# Designing a nanobody against a Clostridium DUF2922 protein

The target was a DUF2922 domain-containing protein from Clostridium.

Target sequence: MEYSLSLVFLNTIGSKSALTITDVKQSISADEVKALMNLIIEKDFFLTSKGSFVKPYSAQLVQREVTKFEVK

Starting nanobody, numbered sequentially along the chain: QVQLQESGGGLVQAGGSLRLSCAASGSTSGINYTGWYRQAPGKEREFVAAIRRYGRLEYADSVKGRFTISRDNAKNTVYLQMNSLKPEDTAVYYCAVYAYTEDWKEYWGQGTQVTVSS

The two are predicted to dock like this:
């Protein structure tokens, strides 16, 4: 099982911008996600063509499961 | 709680200049973003310029080279210097802030009218 965090922010022009963070724990809490998003915005780490991030919009924990088939 | 007071609007001829002020009072330590927006009659509100807590500046393409945003931290005041004004700049100008310590609550001023005559 692989877990990733999909974070969506509102930007300066009122559009949405997304970041994906891979290899997160299944047990990550809502408070930890909020703290991460707040840090990303506060430190202004990311610039987009539509402006910078001004506030959080949404967050999702995404589970990925891979089934491999042997076909040789 | 944040209170915002815009000032400096008025009537100016095309090619002229104005400086807008946005003075913030109250719980200002959590402000991470201060932006100027404008709304002309019959149009949607649009972004003009912004300054971030650590000093990074953003401008709309329509005002680059003509408008300059700056900040005086001692006075909790953000300025918008508007040069080479055009009739198309006529609008009510609003300042807005986002306060991360209040769950990103947004605060808006009441607006100041800028009218540019041809």
């Amino acid at each position: 099982m692989e877990y990733s965090l999909s974070l969506v922010f509102l930007n300066t022009i009122g559009s949405k911008s997304a970041l994906t963070i891979t290899d997160v724990k299944q047990s990550i809490s809502a408070d930890e996600v909020k703290a991460l998003m707040n840090l990303i915005i506060e430190k202004d780490f990311f610039l987009t063509s539509k402006g910078s991030f001004v506030k959080p919009y949404s967050a999702q924990l995404v589970q990925r499961e891979v089934t491999k088939f042997e076909v040789k | 709680q944040v209170q915002l007071q815009e000032s400096g609007g008025g009537l100016v001829q095309a090619g002229g200049s104005l400086r807008l002020s946005c003075a913030a009072s109250g719980s200002t330590s959590g402000i991470n973003y201060t932006g100027w927006y404008r709304q002309a009659p019959g149009k949607e509100r649009e972004f003009v310029a912004a300054i971030r807590r650590y000093g990074r500046l953003e401008y709309a393409d329509s005002v680059k080279g003509r408008f300059t945003i700056s900040r005086d931290n001692a006075k909790n005041t953000v300025y918008l210097q508007m040069n080479s004004l055009k009739p198309e700049d006529t609008a009510v100008y609003y300042c807005a802030v986002y306060a991360y310590t209040e769950d990103w609550k947004e605060y808006w001023g009441q607006g100041t009218q800028v009218t540019v005559s041809s």

All structures and binding changes here are computational predictions, not experimental observations.

## CDR3 and the target's helix

The first mutant had arginine in place of Tyr100 in CDR3, whose contacts were unknown because the starting nanobody had no reliable docking position. It was predicted to bind better and became the baseline. Arg100 lay against the target's helical Asn38 and Glu42 and formed a salt bridge with Glu42, a charge pairing unavailable to tyrosine that may have helped settle the complex.

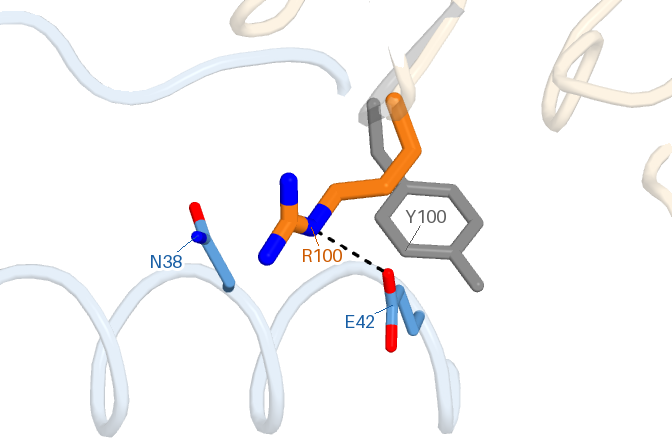
Arginine (orange) in place of Tyr100 (gray), with target Asn38 and Glu42 (blue). Here and below, any dashes link polar atoms that lie close in one sampled model; some don't hold up in repeat predictions, and the text doesn't count them.

Next came alanine in place of Trp104, a CDR3 residue that hydrogen-bonded to target Asn38 and covered Asn38, Ile41, Glu42, Lys55 and Pro56. Predicted binding was essentially unchanged, so the baseline stood. Alanine made no lasting contact, and Arg100 lost its packing on Glu42. However, the binder's Asn32 and Arg53 engaged that glutamate, Arg53 through a salt bridge, which may have compensated.

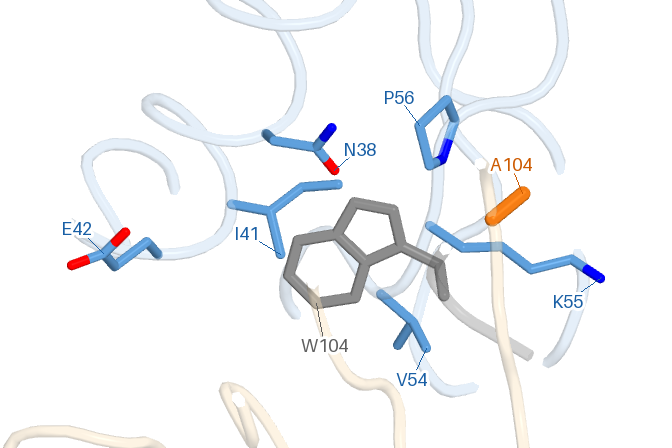
Alanine in place of Trp104, with target Asn38, Ile41, Glu42, Lys55 and Pro56.

## The target's Asp44 loop and neighboring strand

In CDR2, glutamate went in place of Arg56, which rested on target Asp44, formed a salt bridge with it and hydrogen-bonded to Ser52. The swap was predicted to be harmful and was dropped. The complex no longer had a dependable arrangement, plausibly because a negative charge now faced Asp44.

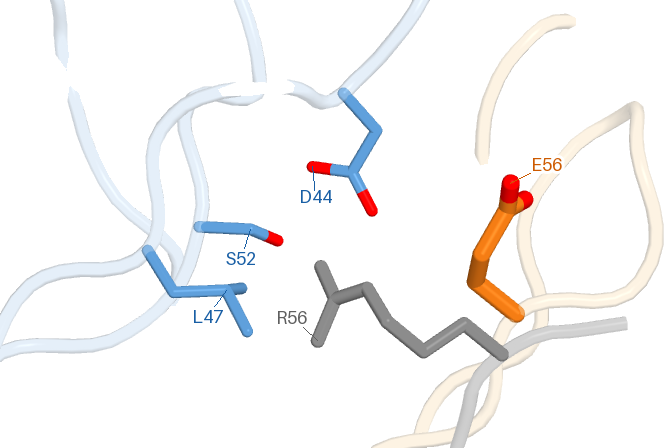
Glutamate in place of Arg56, with target Asp44, Leu47 and Ser52.

Another mutant had tyrosine in place of Glu106, a CDR3 residue with no consistent target contact. Predicted binding stayed about level, and glutamate remained. Tyr106 packed on the strand residues Val54 and Lys55 and hydrogen-bonded to the Val54 backbone. Amid other shifts, the binder's Tyr98 lost Val54, while its Tyr33 and Tyr37 lost contacts with target Thr12, so gains and losses may have canceled.

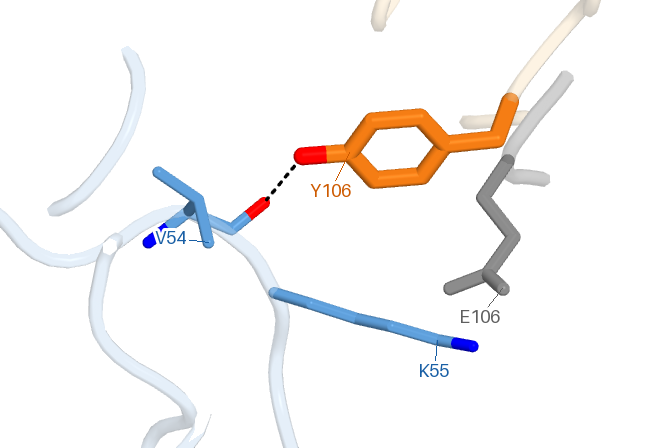
Tyrosine in place of Glu106, with target Val54 and Lys55.

Histidine was then tried in place of Arg56, the partner of target Asp44 and Ser52. This mutant was predicted to bind worse and was discarded. Its placement on the target was uncertain. Histidine is shorter and mostly neutral, so together with the glutamate result this suggested a need for arginine's positive charge and perhaps its reach.

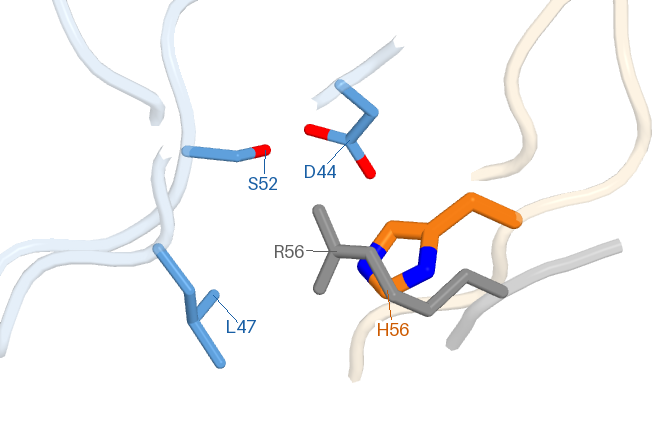
Histidine in place of Arg56, with target Asp44, Leu47 and Ser52.

Proline in place of Tyr98 removed a CDR3 ring that lay on target Val54 and Lys55. The swap was predicted to be harmless but offered no gain, so it was not kept. Proline still touched Val54, and the binder's Glu106 picked up a salt bridge to Lys55, possibly making up for the missing ring.

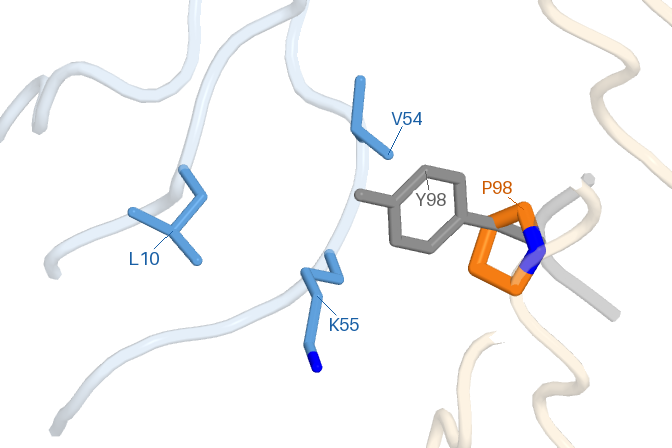
Proline in place of Tyr98, with target Leu10, Val54 and Lys55.

## Around the target's Thr12, Ser52 and Val54

In CDR1, asparagine went in place of Tyr33, which sat against target Thr12 and Val54. Predicted binding was reduced, and tyrosine stayed. No reliable binding geometry emerged. A small polar amide probably suited the methyl groups of threonine and valine poorly.

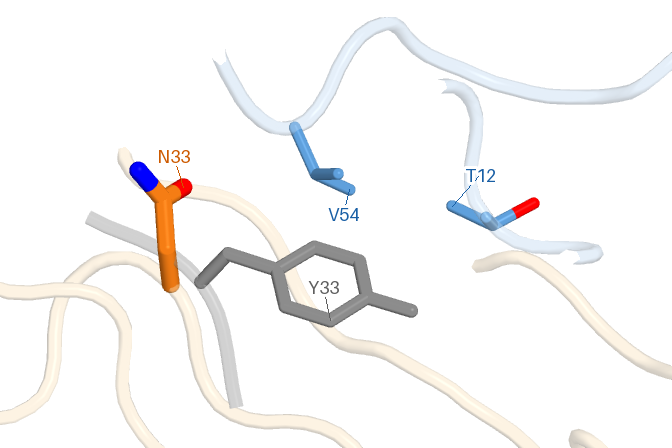
Asparagine in place of Tyr33, with target Thr12 and Val54.

The next mutant had tyrosine in place of Arg52 in CDR2. That arginine packed and formed a salt bridge with target Asp44, and hydrogen-bonded to Ser52 and the backbones of Ile41 and Phe53. The mutant was predicted to bind worse and was set aside. It had no well-defined docking position, probably because tyrosine could supply neither the charge nor the fan of hydrogen-bond donors in a guanidinium group.

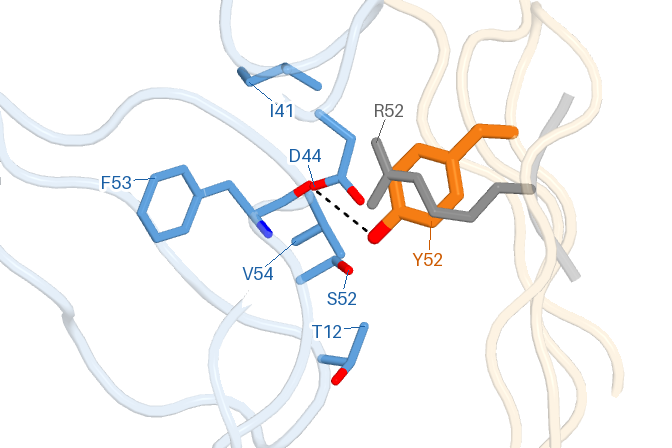
Tyrosine in place of Arg52, with target Ile41, Asp44, Ser52 and Phe53.

Two swaps then came together: leucine in place of Tyr33, which contacted target Thr12 and Val54, and aspartate in place of Glu106, which had no stable partner. Predicted binding was greatly improved, and both entered the baseline. Leu33 only grazed Thr12, Ser52 and Val54, while Asp106 formed a salt bridge with target Lys55. Leucine may have kept the site nonpolar with less bulk, and the shorter acid may have been better positioned. Neither swap was tested alone, so the credit could not be divided.

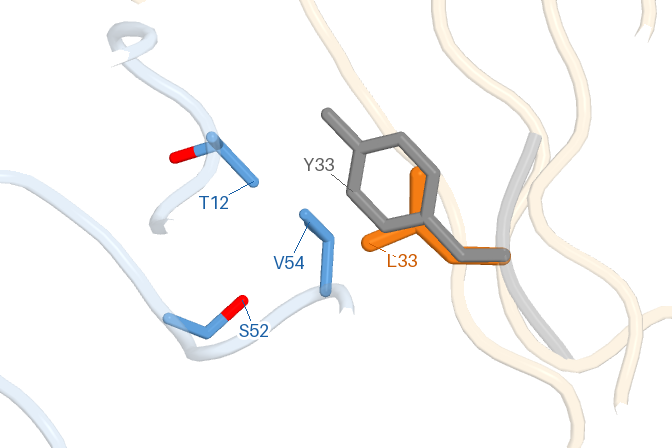
Leucine in place of Tyr33, with target Thr12, Ser52 and Val54.

## Side chains along the helix and strand

Tyrosine in place of Trp104 changed the ring that spanned the target from Asn38, Ile41 and Glu42 to Lys55 and Pro56. The swap was predicted to be neutral, and tryptophan was retained. Tyrosine preserved the Asn38 hydrogen bond and the packing except on Glu42, which the binder's Asn32 and Arg53 took up. As with alanine, the interface seemed able to adjust.

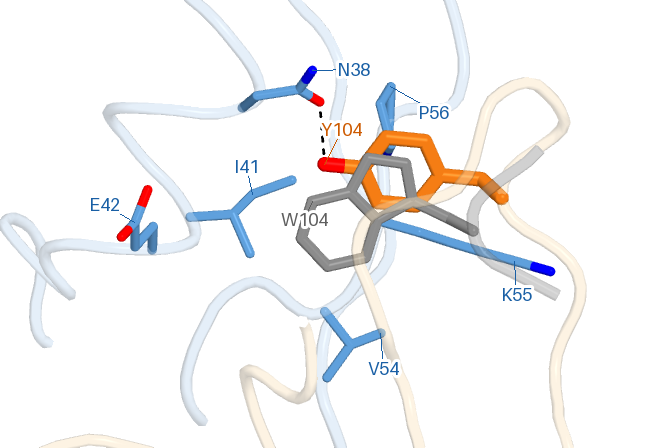
Tyrosine in place of Trp104, with target Asn38, Ile41, Glu42, Lys55 and Pro56.

Methionine went in place of Leu33, which lightly brushed target Thr12, Ser52 and Val54. Predicted binding hardly moved, so leucine stayed. Methionine packed more fully on Thr12 and Val54, suggesting that nonpolar character mattered more here than extra contact.

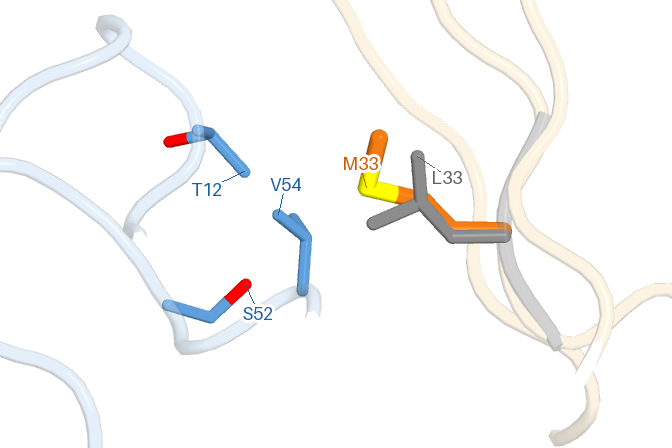
Methionine in place of Leu33, with target Thr12, Ser52 and Val54.

Glutamine in place of Arg100 removed the charge from a side chain that touched target Asn38 and paired with Glu42. The mutant was predicted to bind about as well, leaving the baseline as it was. Gln100 made only glancing contact with those residues, but the binder's Arg53 formed a salt bridge with Glu42. On this baseline, another arginine could apparently fill the role.

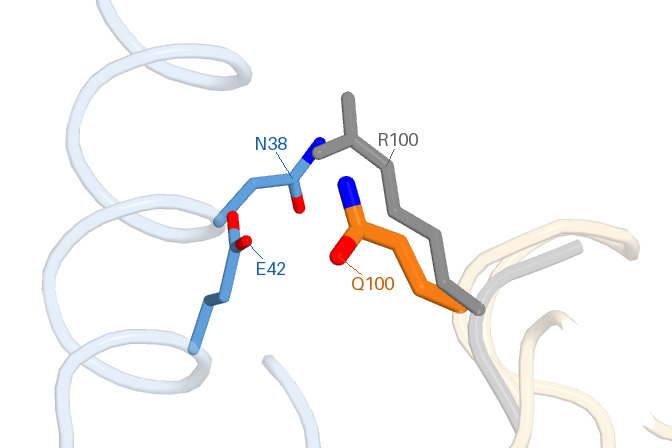
Glutamine in place of Arg100, with target Asn38 and Glu42.

A double mutant combined histidine in place of Arg56, the partner of target Asp44 and Ser52, with serine in place of Trp104, which bridged helix and strand. It was predicted to bind worse and was not adopted. His56 hydrogen-bonded to Asp44 without a salt bridge, and Ser104 only skimmed target Lys55 and Pro56. The earlier single swaps made losing Arg56 the likelier cause, although serine could have contributed.

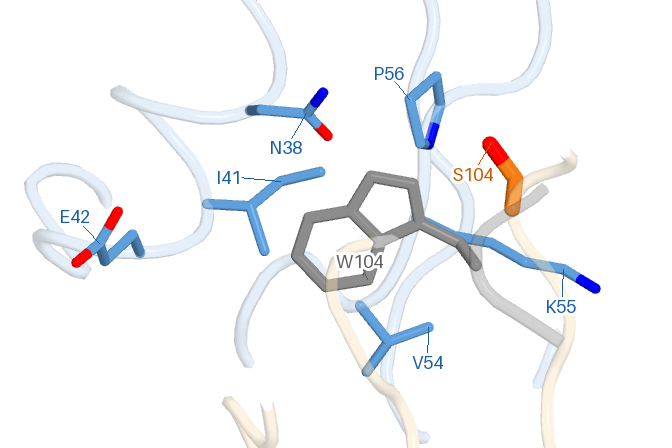
Serine in place of Trp104, with target Asn38, Ile41, Glu42, Lys55 and Pro56.

## CDR3 and the target's lysines

Glutamate was put in place of Lys105, a CDR3 residue without a persistent target contact. This mutant was predicted to bind much better and became the baseline. Glu105 had no lasting contact either. Elsewhere, the binder's Asp103 gained a salt bridge to target Lys34 and Asn32 packed on Glu42, while Trp104 lost its packing on Asn38. Direct contacts did not explain the gain, but a more negative loop may have suited the target's Lys34 and Lys55.

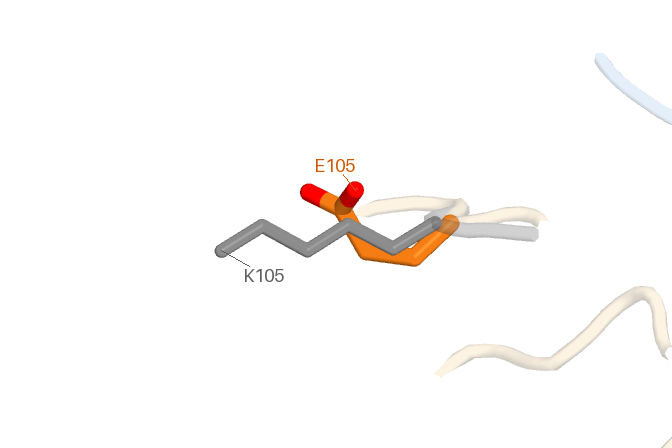
Glutamate in place of Lys105, with no target residue close enough to draw.

Tryptophan in place of Asp103, the partner of target Lys34, was paired with leucine in place of Trp104, which hydrogen-bonded to Asn38 and covered Ile41, Glu42, Lys55 and Pro56. The combination was predicted to be harmful and was dropped. Trp103 found no stable partner, and Leu104 touched only Pro56. The lost salt bridge was a plausible cause, given the earlier tolerance at position 104, but neither swap was isolated.

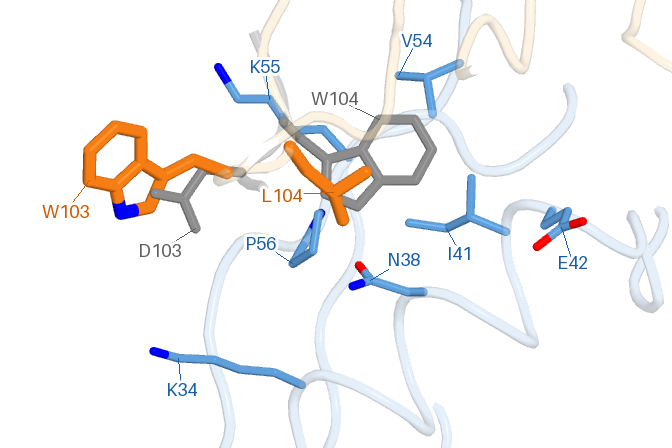
Tryptophan in place of Asp103 and leucine in place of Trp104, with target Lys34, Asn38, Ile41, Glu42, Lys55 and Pro56.

Histidine in place of Arg56, which bonded to target Asp44 and Ser52, was also combined with glutamate in place of Asp106, the partner of Lys55. Predicted binding was reduced, and the baseline held. Glu106 kept the Lys55 salt bridge, whereas His56 managed only a hydrogen bond to Asp44. That pointed again toward the missing arginine, without ruling out a cost from glutamate.

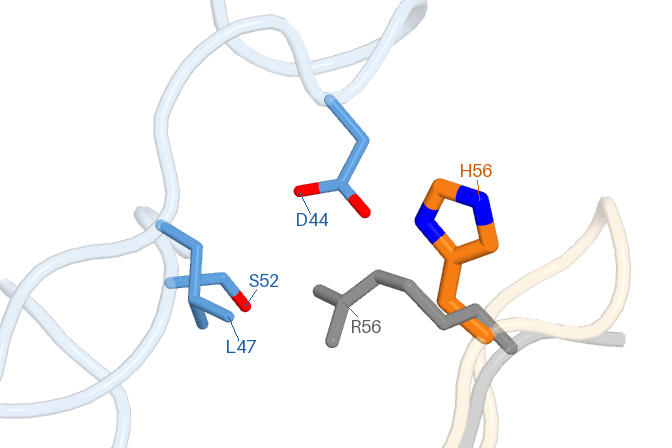
Histidine in place of Arg56, with target Asp44, Leu47 and Ser52.

## The interface as a whole

The best design carried Leu33, Arg100, Glu105 and Asp106. It had a confidently modeled interface and was predicted to bind far better than the start.

Final sequence: QVQLQESGGGLVQAGGSLRLSCAASGSTSGINLTGWYRQAPGKEREFVAAIRRYGRLEYADSVKGRFTISRDNAKNTVYLQMNSLKPEDTAVYYCAVYARTEDWEDYWGQGTQVTVSS

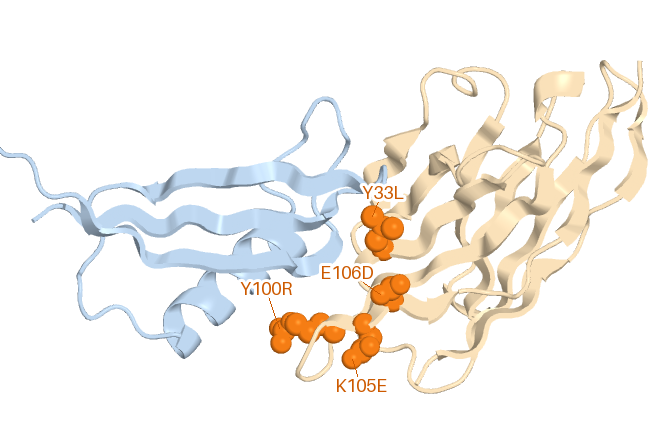
The final complex, with the target pale blue, the binder pale orange and side chains that differ from the start as orange spheres.

The predictions favored matching the target's charges patch by patch. Its Asp44 and Ser52 wanted arginines at binder positions 52 and 56, while its Glu42 suited Arg100, with Arg53 as a possible substitute. Its Lys34 and Lys55 suited an acidic CDR3, with Asp103 and Asp106 forming salt bridges and Glu105 helping without steady contact.

Near target Thr12 and Val54, the predictions favored leucine or methionine at binder position 33. The binder's Tyr37, Phe47 and Glu58 also contacted Thr12 but were never varied. Tyr98 and Trp104 supplied packing, yet each tolerated replacement in single swaps. The things to avoid, by these predictions, were replacing Arg52 or Arg56, a small polar residue at 33, a positive charge at 105, and probably losing the acid at 103.